# Nanobody mutations against a bacterial Single Cache domain-containing protein

Target sequence: MKHTHGFRKLAVVLAAACLAAGAAWAQGNDDAITREQVVAIVDMAAEAIAADAPGTFVKITSSEHPFVDQQNPALYVFVYDTDVNMMAHPNKSLPGRNYKGKPDVRGKAFRDEIVSGAVANGTGWMDYAYQKPGEAGIFDKTTYYRLTKGSDGKDYVVTSGMYKSK

Starting nanobody (VHH): QVQLVESGGGLVQPGGSLRLSCAASRSISGVLGVGWYRQAPGKERESVASHSSDGTINYADSVKGRFTISRDNAKNTVYLQMNSLKPEDTAVYYCTTLEDEEGDYSWGQGTQVTVSS

Modelled complex:
Amino acid sequence: MKHTHGFRKLAVVLAAACLAAGAAWAQGNDDAITREQVVAIVDMAAEAIAADAPGTFVKITSSEHPFVDQQNPALYVFVYDTDVNMMAHPNKSLPGRNYKGKPDVRGKAFRDEIVSGAVANGTGWMDYAYQKPGEAGIFDKTTYYRLTKGSDGKDYVVTSGMYKSK
Amino acid sequence: QVQLVESGGGLVQPGGSLRLSCAASRSISGVLGVGWYRQAPGKERESVASHSSDGTINYADSVKGRFTISRDNAKNTVYLQMNSLKPEDTAVYYCTTLEDEEGDYSWGQGTQVTVSS
């Protein structure tokens, strides 16, 4: 067992390996995602959360289809509460984190604006800036959001994102 | 959470070299990527170099062939080797880490690089 090298050696230190795999997933066929697909996956997840919030959060966090798109894993749902806590995400390390006030690479606290927009308007799109790991330049992204009341009576903000077309 | 501290900036003549270091307060082996940005007076902050956790590296066109990003996970340190420096490289240089795929970045305070005769 002392000769197990490579990827798992660093992961035994609870380090790079797991997060590296997560980053690769997010970089799939992201150029092929349409606004219609983003709205559809969010709407489906919002209905599921209204019917069974705890069960749906478990499925999202387990990367289960259809909350991660079967054909394009770059298309997925994640959920905030109204305090900008991450409630569910395909990356199991993210639920429980709080994103209030955290800016994008250009200084925009876009998640705070997502939650306030959801509370005020129910649905919408929020633009922000993102630097892809290992890429030069800054990319423009947008997130569709939908306010929904879960089966537990609490308000959630169901989201999915895409890169913007030029 | 993670604190990033840059060092190695200074005044250098055109054609000179500098090596920037970025010390992290905790392990960086688990972040999605590391990078260097710069901001010149009167300009927007721009990406200079990016190094993903899977080993992919990219540079801004203006620095390709002159700058090299590297990381030493055992020392929790990110480096930027800057060669053939030009006056246009004058800026505050910031180290950054990408903590997760939803854009949670950590930033250093910056270090000044001035290229002038």

The site on this Single Cache domain-containing protein includes an aromatic and polar patch (Y76, F78, H89, N91, Y99), the nearby basic residues R97, K102 and R111, and a stretch from Y130 to I138 that is mostly loop. The starting binder sets CDR3 against the patch, while CDR2 and part of the framework meet the loop. Numbering is sequential along each chain and follows no antibody scheme.

All structures and binding effects here are computed, not measured. Each candidate is built on the running best and compared with it.

## S29R

The S29R variant is predicted to bind the target about as well as the starting design. Neither serine nor arginine makes lasting contact from this CDR1 position, so the added charge apparently has nothing to act on. The starting design remains the running best.

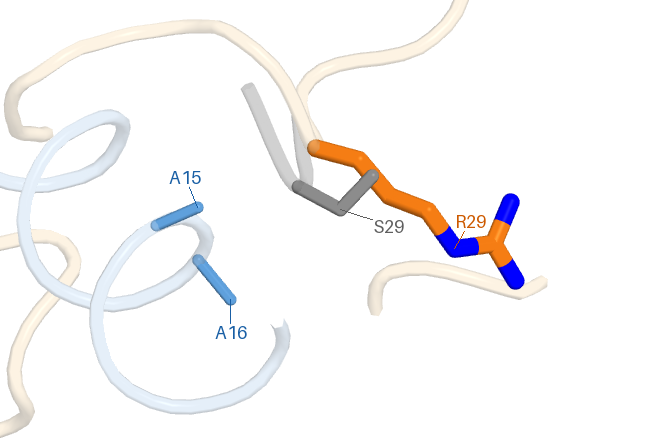
S29R near target A15 and A16, with the old side chain in gray, the new one in orange and target residues in blue. These views use one predicted model apiece and draw its polar contacts as dashes; the discussion ignores those that don't recur across predictions.

## E102W

In the E102W variant, predicted recognition of the target is far poorer. The CDR3 glutamate hydrogen-bonds to target Y76 and H89, lies against F78, and bonds through its backbone to R111. With tryptophan, no reliable bound arrangement emerges. A bulky ring probably cannot replace a carboxylate fitted among these polar partners, so glutamate stays.

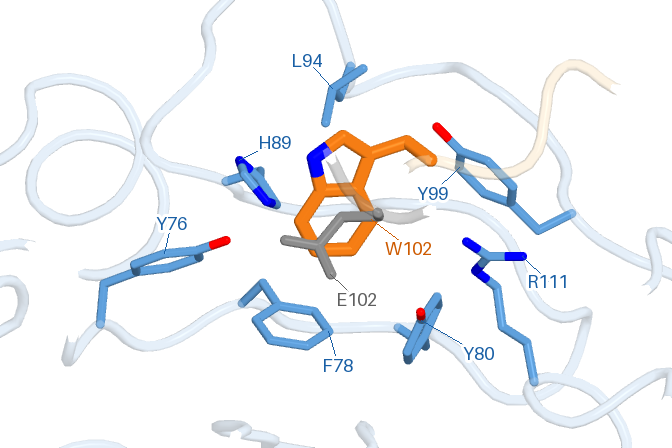
E102W with target Y76, F78, H89 and R111.

## D104L

D104L yields a binder modelled to grip the target more firmly. The CDR3 aspartate forms a salt bridge with target K102. Leucine gives that up but rests against both K102 and Y99 of the target, and its shape may suit the ring and the lysine's hydrocarbon stem. The gain comes despite lost backbone hydrogen bonds with target G134 and Y130. D104L is carried forward.

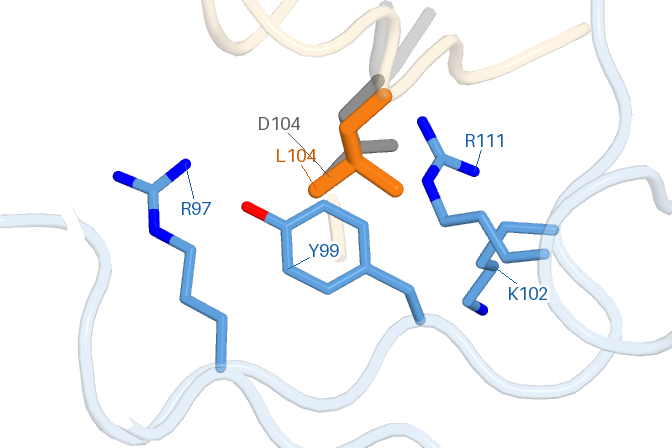
D104L with target R97, Y99, K102 and R111.

## Y105T

For the Y105T variant, predicted affinity holds steady. The CDR3 tyrosine leans on target V105 and hydrogen-bonds to the backbone of Q131, whereas the smaller threonine only grazes them. New contacts between binder S47 and target G137 may compensate. The mutation is not kept.

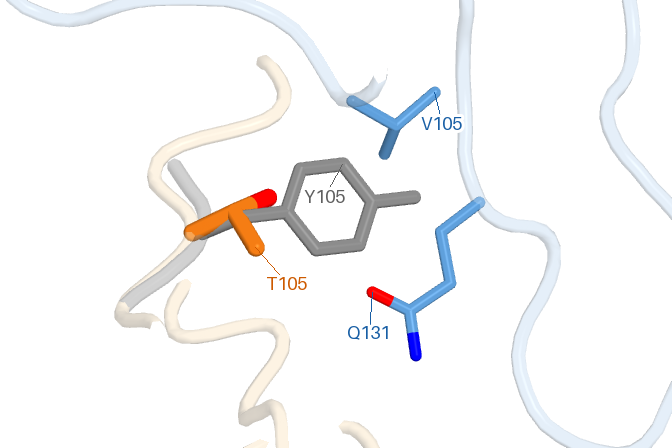
Y105T with target V105 and Q131, the old binder superimposed on the new complex.

## L98P

Carrying L98P, the binder is expected to attach less firmly. In the running best, this CDR3 leucine sits against target Y130 and P133, and proline keeps hold of neither. Losing that nonpolar contact is a likely cause, and proline may also constrain the loop's backbone. Leucine stays.

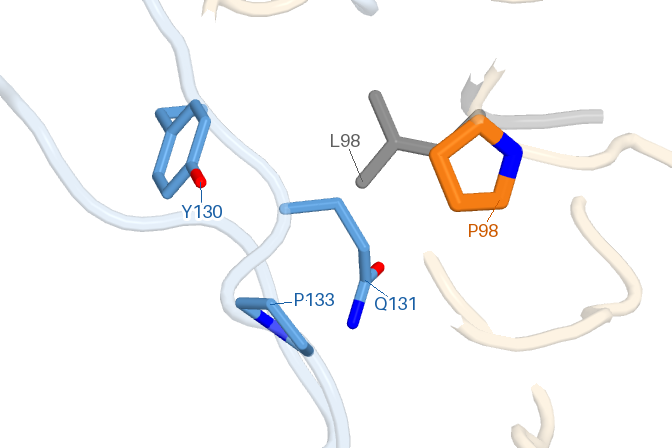
L98P with target Y130, Q131 and P133.

## E101R

With E101R, the binder is expected to bind less tightly. The CDR3 glutamate lies against target H89 and N91 and hydrogen-bonds to the latter. Arginine instead reaches target D30, A74 and K141, and the binder shifts, pulling its D100 away from target R97 and Y99. The new salt bridge to D30 seems poor compensation for the displaced network, and the mutation is dropped.

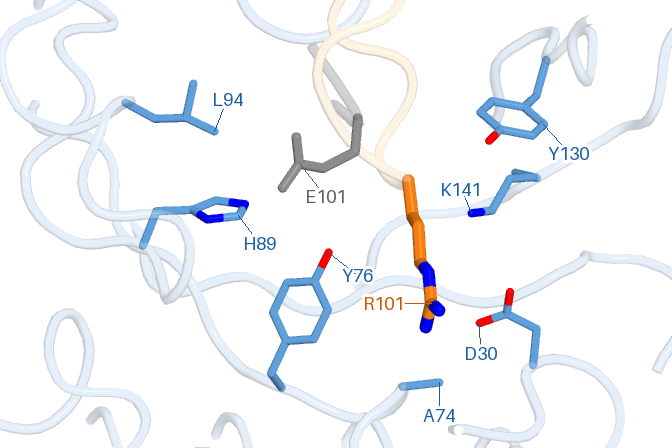
E101R with target D30, A74, H89 and K141.

## S52E

The S52E variant is predicted to bind the target worse. The CDR2 serine touches target P133, while glutamate only brushes K132 and P133 and forms no salt bridge. Neighboring binder residues also lose contacts with target G134 and E135. An unpaired charge may be unwelcome against this loop, so serine stays.

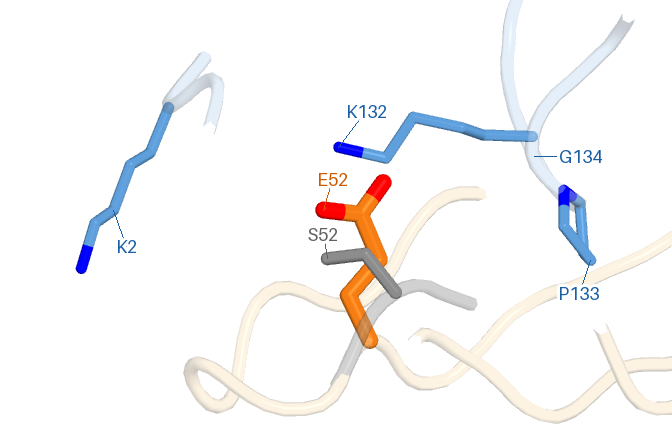
S52E with target K132, P133 and G134.

## G103K

In the G103K variant, modelled recognition is poorer than in the running best. The backbone of this CDR3 glycine hydrogen-bonds to target R111. Lysine loses that bond and lies along target Y128 and Y130, close to the like charge of K141, while binder L98 loses touch with Y130. Repulsion and crowding could both contribute. Glycine is retained.

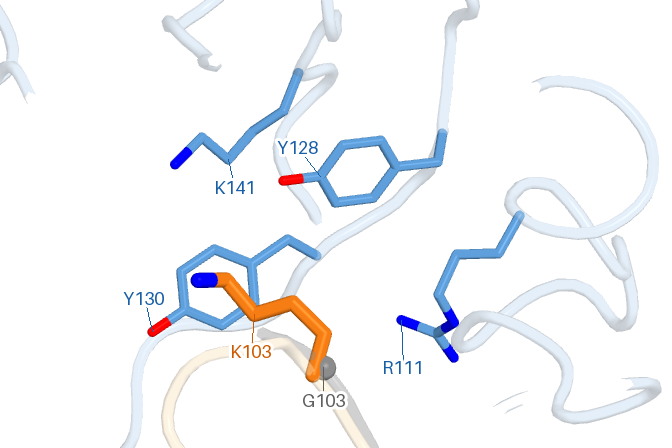
G103K with target R111, Y128, Y130 and K141.

## T56K

T56K yields a binder predicted to grip more firmly than the running best. Like threonine, lysine at this CDR2 position touches target G134, but its long, positive side chain also forms a salt bridge with E135. That added pairing plausibly explains the gain. The running best becomes D104L/T56K.

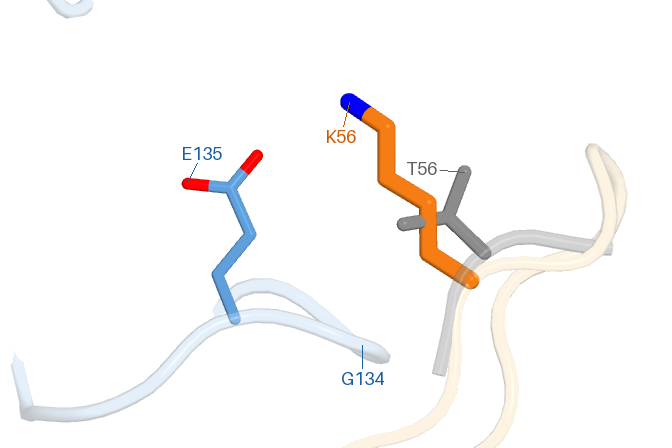
T56K with target G134 and E135.

## L104I

For the L104I variant, computed affinity declines sharply. Isoleucine keeps leucine's contacts with target Y99 and K102 and adds R111, so the contacts do not explain the drop. Branching closer to the backbone may strain CDR3. Nonpolar character alone appears insufficient here, and leucine stays.

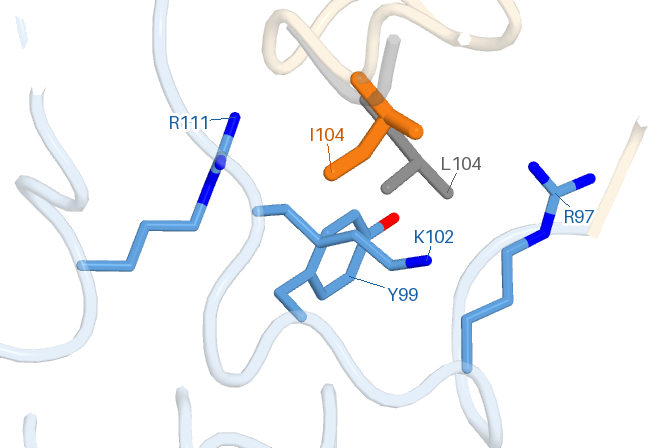
L104I with target Y99, K102 and R111.

## D100Q

Carrying D100Q, the binder is predicted to attach less firmly. The CDR3 aspartate forms a salt bridge with target R97, hydrogen-bonds to Y99 and touches L94. Neutral glutamine turns toward target H89 and N91, which binder E101 then loses. Binder E99 takes over the pairing with R97, but binder R26 also comes near that positive charge. Aspartate seems to keep this arrangement in order and is retained.

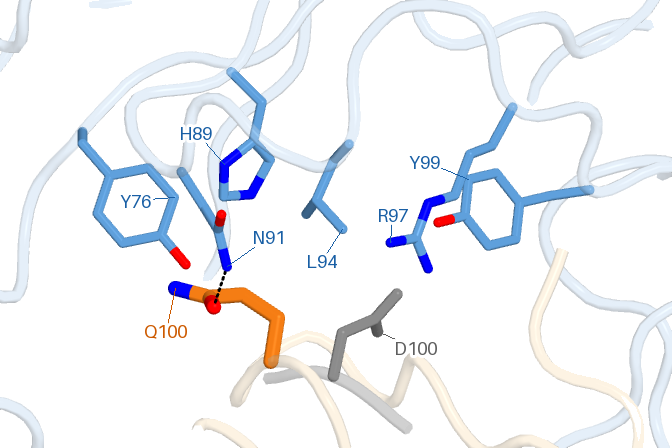
D100Q with target H89, N91, L94, R97 and Y99.

## E102D

With E102D, the binder is expected to bind less tightly. Aspartate keeps the charge but is one carbon shorter. It gives up the hydrogen bonds to target Y76 and H89, instead bonding to Y80, touching M86 and Y99, and forming a salt bridge with R111. Together with the tryptophan result, this suggests that the position needs glutamate's reach as well as its polarity. Glutamate stays.

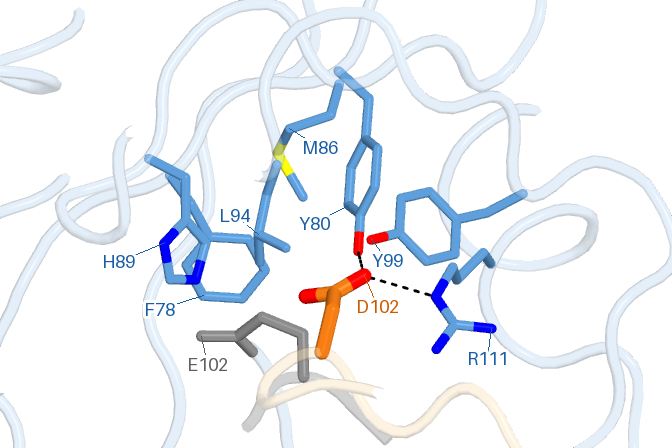
E102D with target Y80, M86, H89, Y99 and R111.

## E101D

The E101D variant is modelled as binding the target worse. The shorter side chain loses the hydrogen bond to target N91 and the contact with H89, making only glancing contact with W25, A26, N91 and Y130. Since arginine also loses those interactions, glutamate's combination of length and chemistry probably matters. The mutation is dropped.

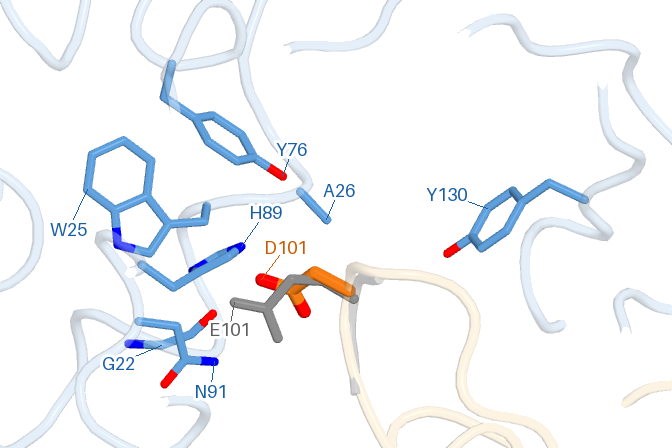
E101D with target W25, A26, H89, N91 and Y130.

## Y105E

In the Y105E variant, predicted recognition is about equal to that of the running best. Glutamate trades tyrosine's hydrogen bond to the target's Q131 backbone for one to its V105 backbone, and touches target D104 and Q131. As with threonine, framework contacts readjust, this time around binder Y37. The position appears tolerant, but with no gain, tyrosine stays.

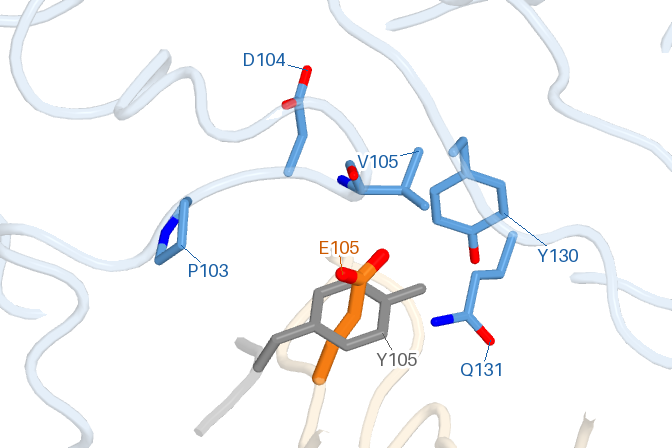
Y105E with target D104, V105 and Q131.

## S52W

S52W yields a binder expected to grip about as firmly as the running best. Tryptophan spreads across target Q131 to G134, where serine touches only P133. However, binder S50 loses its hydrogen bond to target G134, and binder K56 its salt bridge to E135. The gains and losses may cancel, and the mutation is not kept.

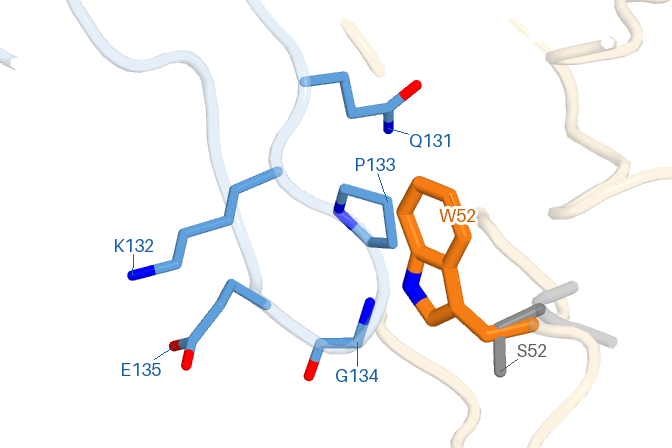
S52W with target Q131 through E135.

## L32I

For the L32I variant, predicted affinity is essentially unchanged. The CDR1 leucine only skims target Y130 and P133, and isoleucine makes no persistent contact, so there is probably little to lose. The running best is unchanged.

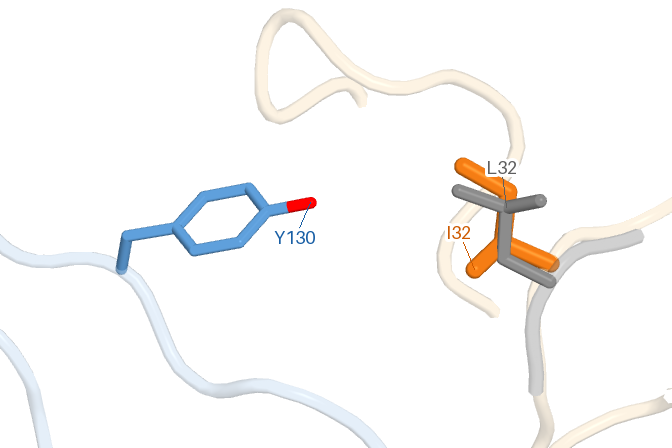
L32I with target Y130.

## D100Y

Carrying D100Y, the binder is predicted to attach far less firmly. Tyrosine lies against target Y76, H89, N91 and L94 but loses aspartate's bonds to R97 and Y99. As with glutamine, binder E101 is displaced from target H89 and N91, and binder R26 approaches target R97. The larger ring may worsen the same disruption. Aspartate stays.

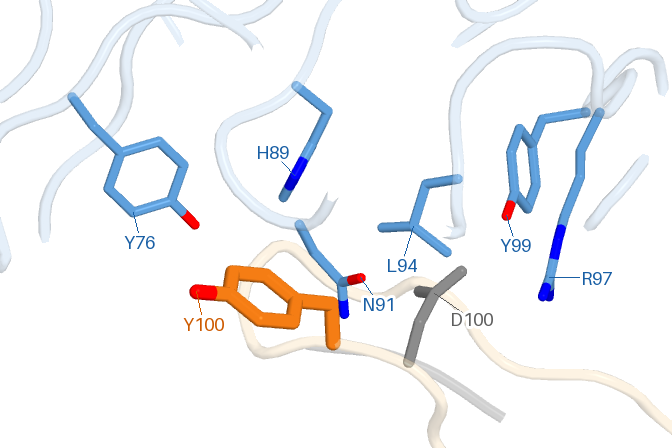
D100Y with target Y76, H89, N91, L94, R97 and Y99.

## G33W

With G33W, the binder is expected to bind more tightly. The CDR1 glycine scarcely reaches target P133. Tryptophan rests against P133 and Q131 and hydrogen-bonds to the Q131 backbone, while binder L32 also settles against P133. Filling this space apparently outweighs losing the bonds from binder S50 to target G134 and from binder K56 to target E135. G33W is carried forward.

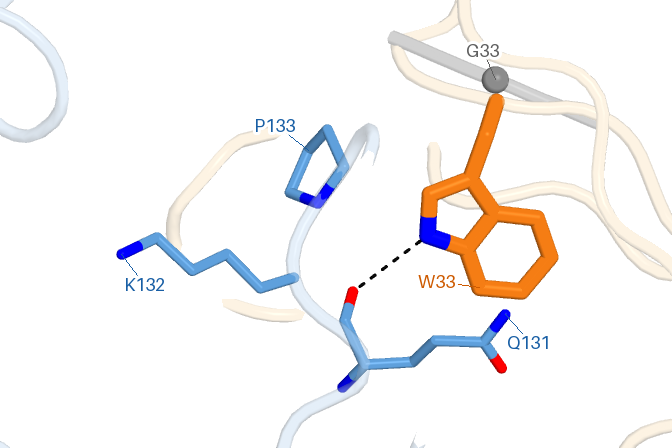
G33W with target Q131, K132 and P133.

## The G33W/T56K/D104L design

The best design overall combines these three mutations. It is predicted to bind far better than the start, and its interface is modelled with confidence.

Final sequence: QVQLVESGGGLVQPGGSLRLSCAASRSISGVLWVGWYRQAPGKERESVASHSSDGKINYADSVKGRFTISRDNAKNTVYLQMNSLKPEDTAVYYCTTLEDEEGLYSWGQGTQVTVSS

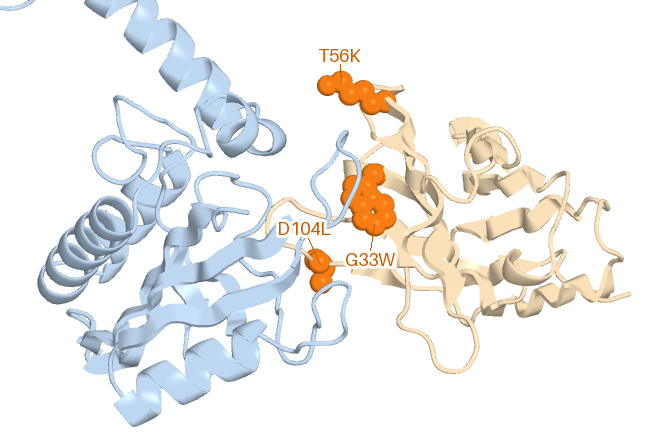
The final complex, with the target in pale blue, the binder in pale orange and the mutated side chains as orange spheres.

## What the target wants from a binder

The predictions favor a precisely fitted acidic CDR3. Binder D100 pairs with target R97 and Y99, binder E101 with target N91 and H89, and binder E102 with target Y76 and H89. Glycine at binder position 103 keeps a backbone bond to target R111.

Around that core, they favor leucine at binder position 104 against target Y99 and K102, leucine at 98 against target Y130 and P133, and tryptophan at 33 against target Q131 and P133. Lysine is favored at binder position 56, although its salt bridge to target E135 is absent from the final model. Binder positions 29, 32 and 105 tolerate the substitutions tried, without benefit.

The predictions argue against shortening either core glutamate, putting aromatic bulk at binder position 100 or 102, removing the charge at 100, or placing positive residues at 101 or 103. Proline at 98, glutamate at 52 and isoleucine at 104 are also disfavored. In the CDR3 core, even a conservative swap can cost predicted affinity.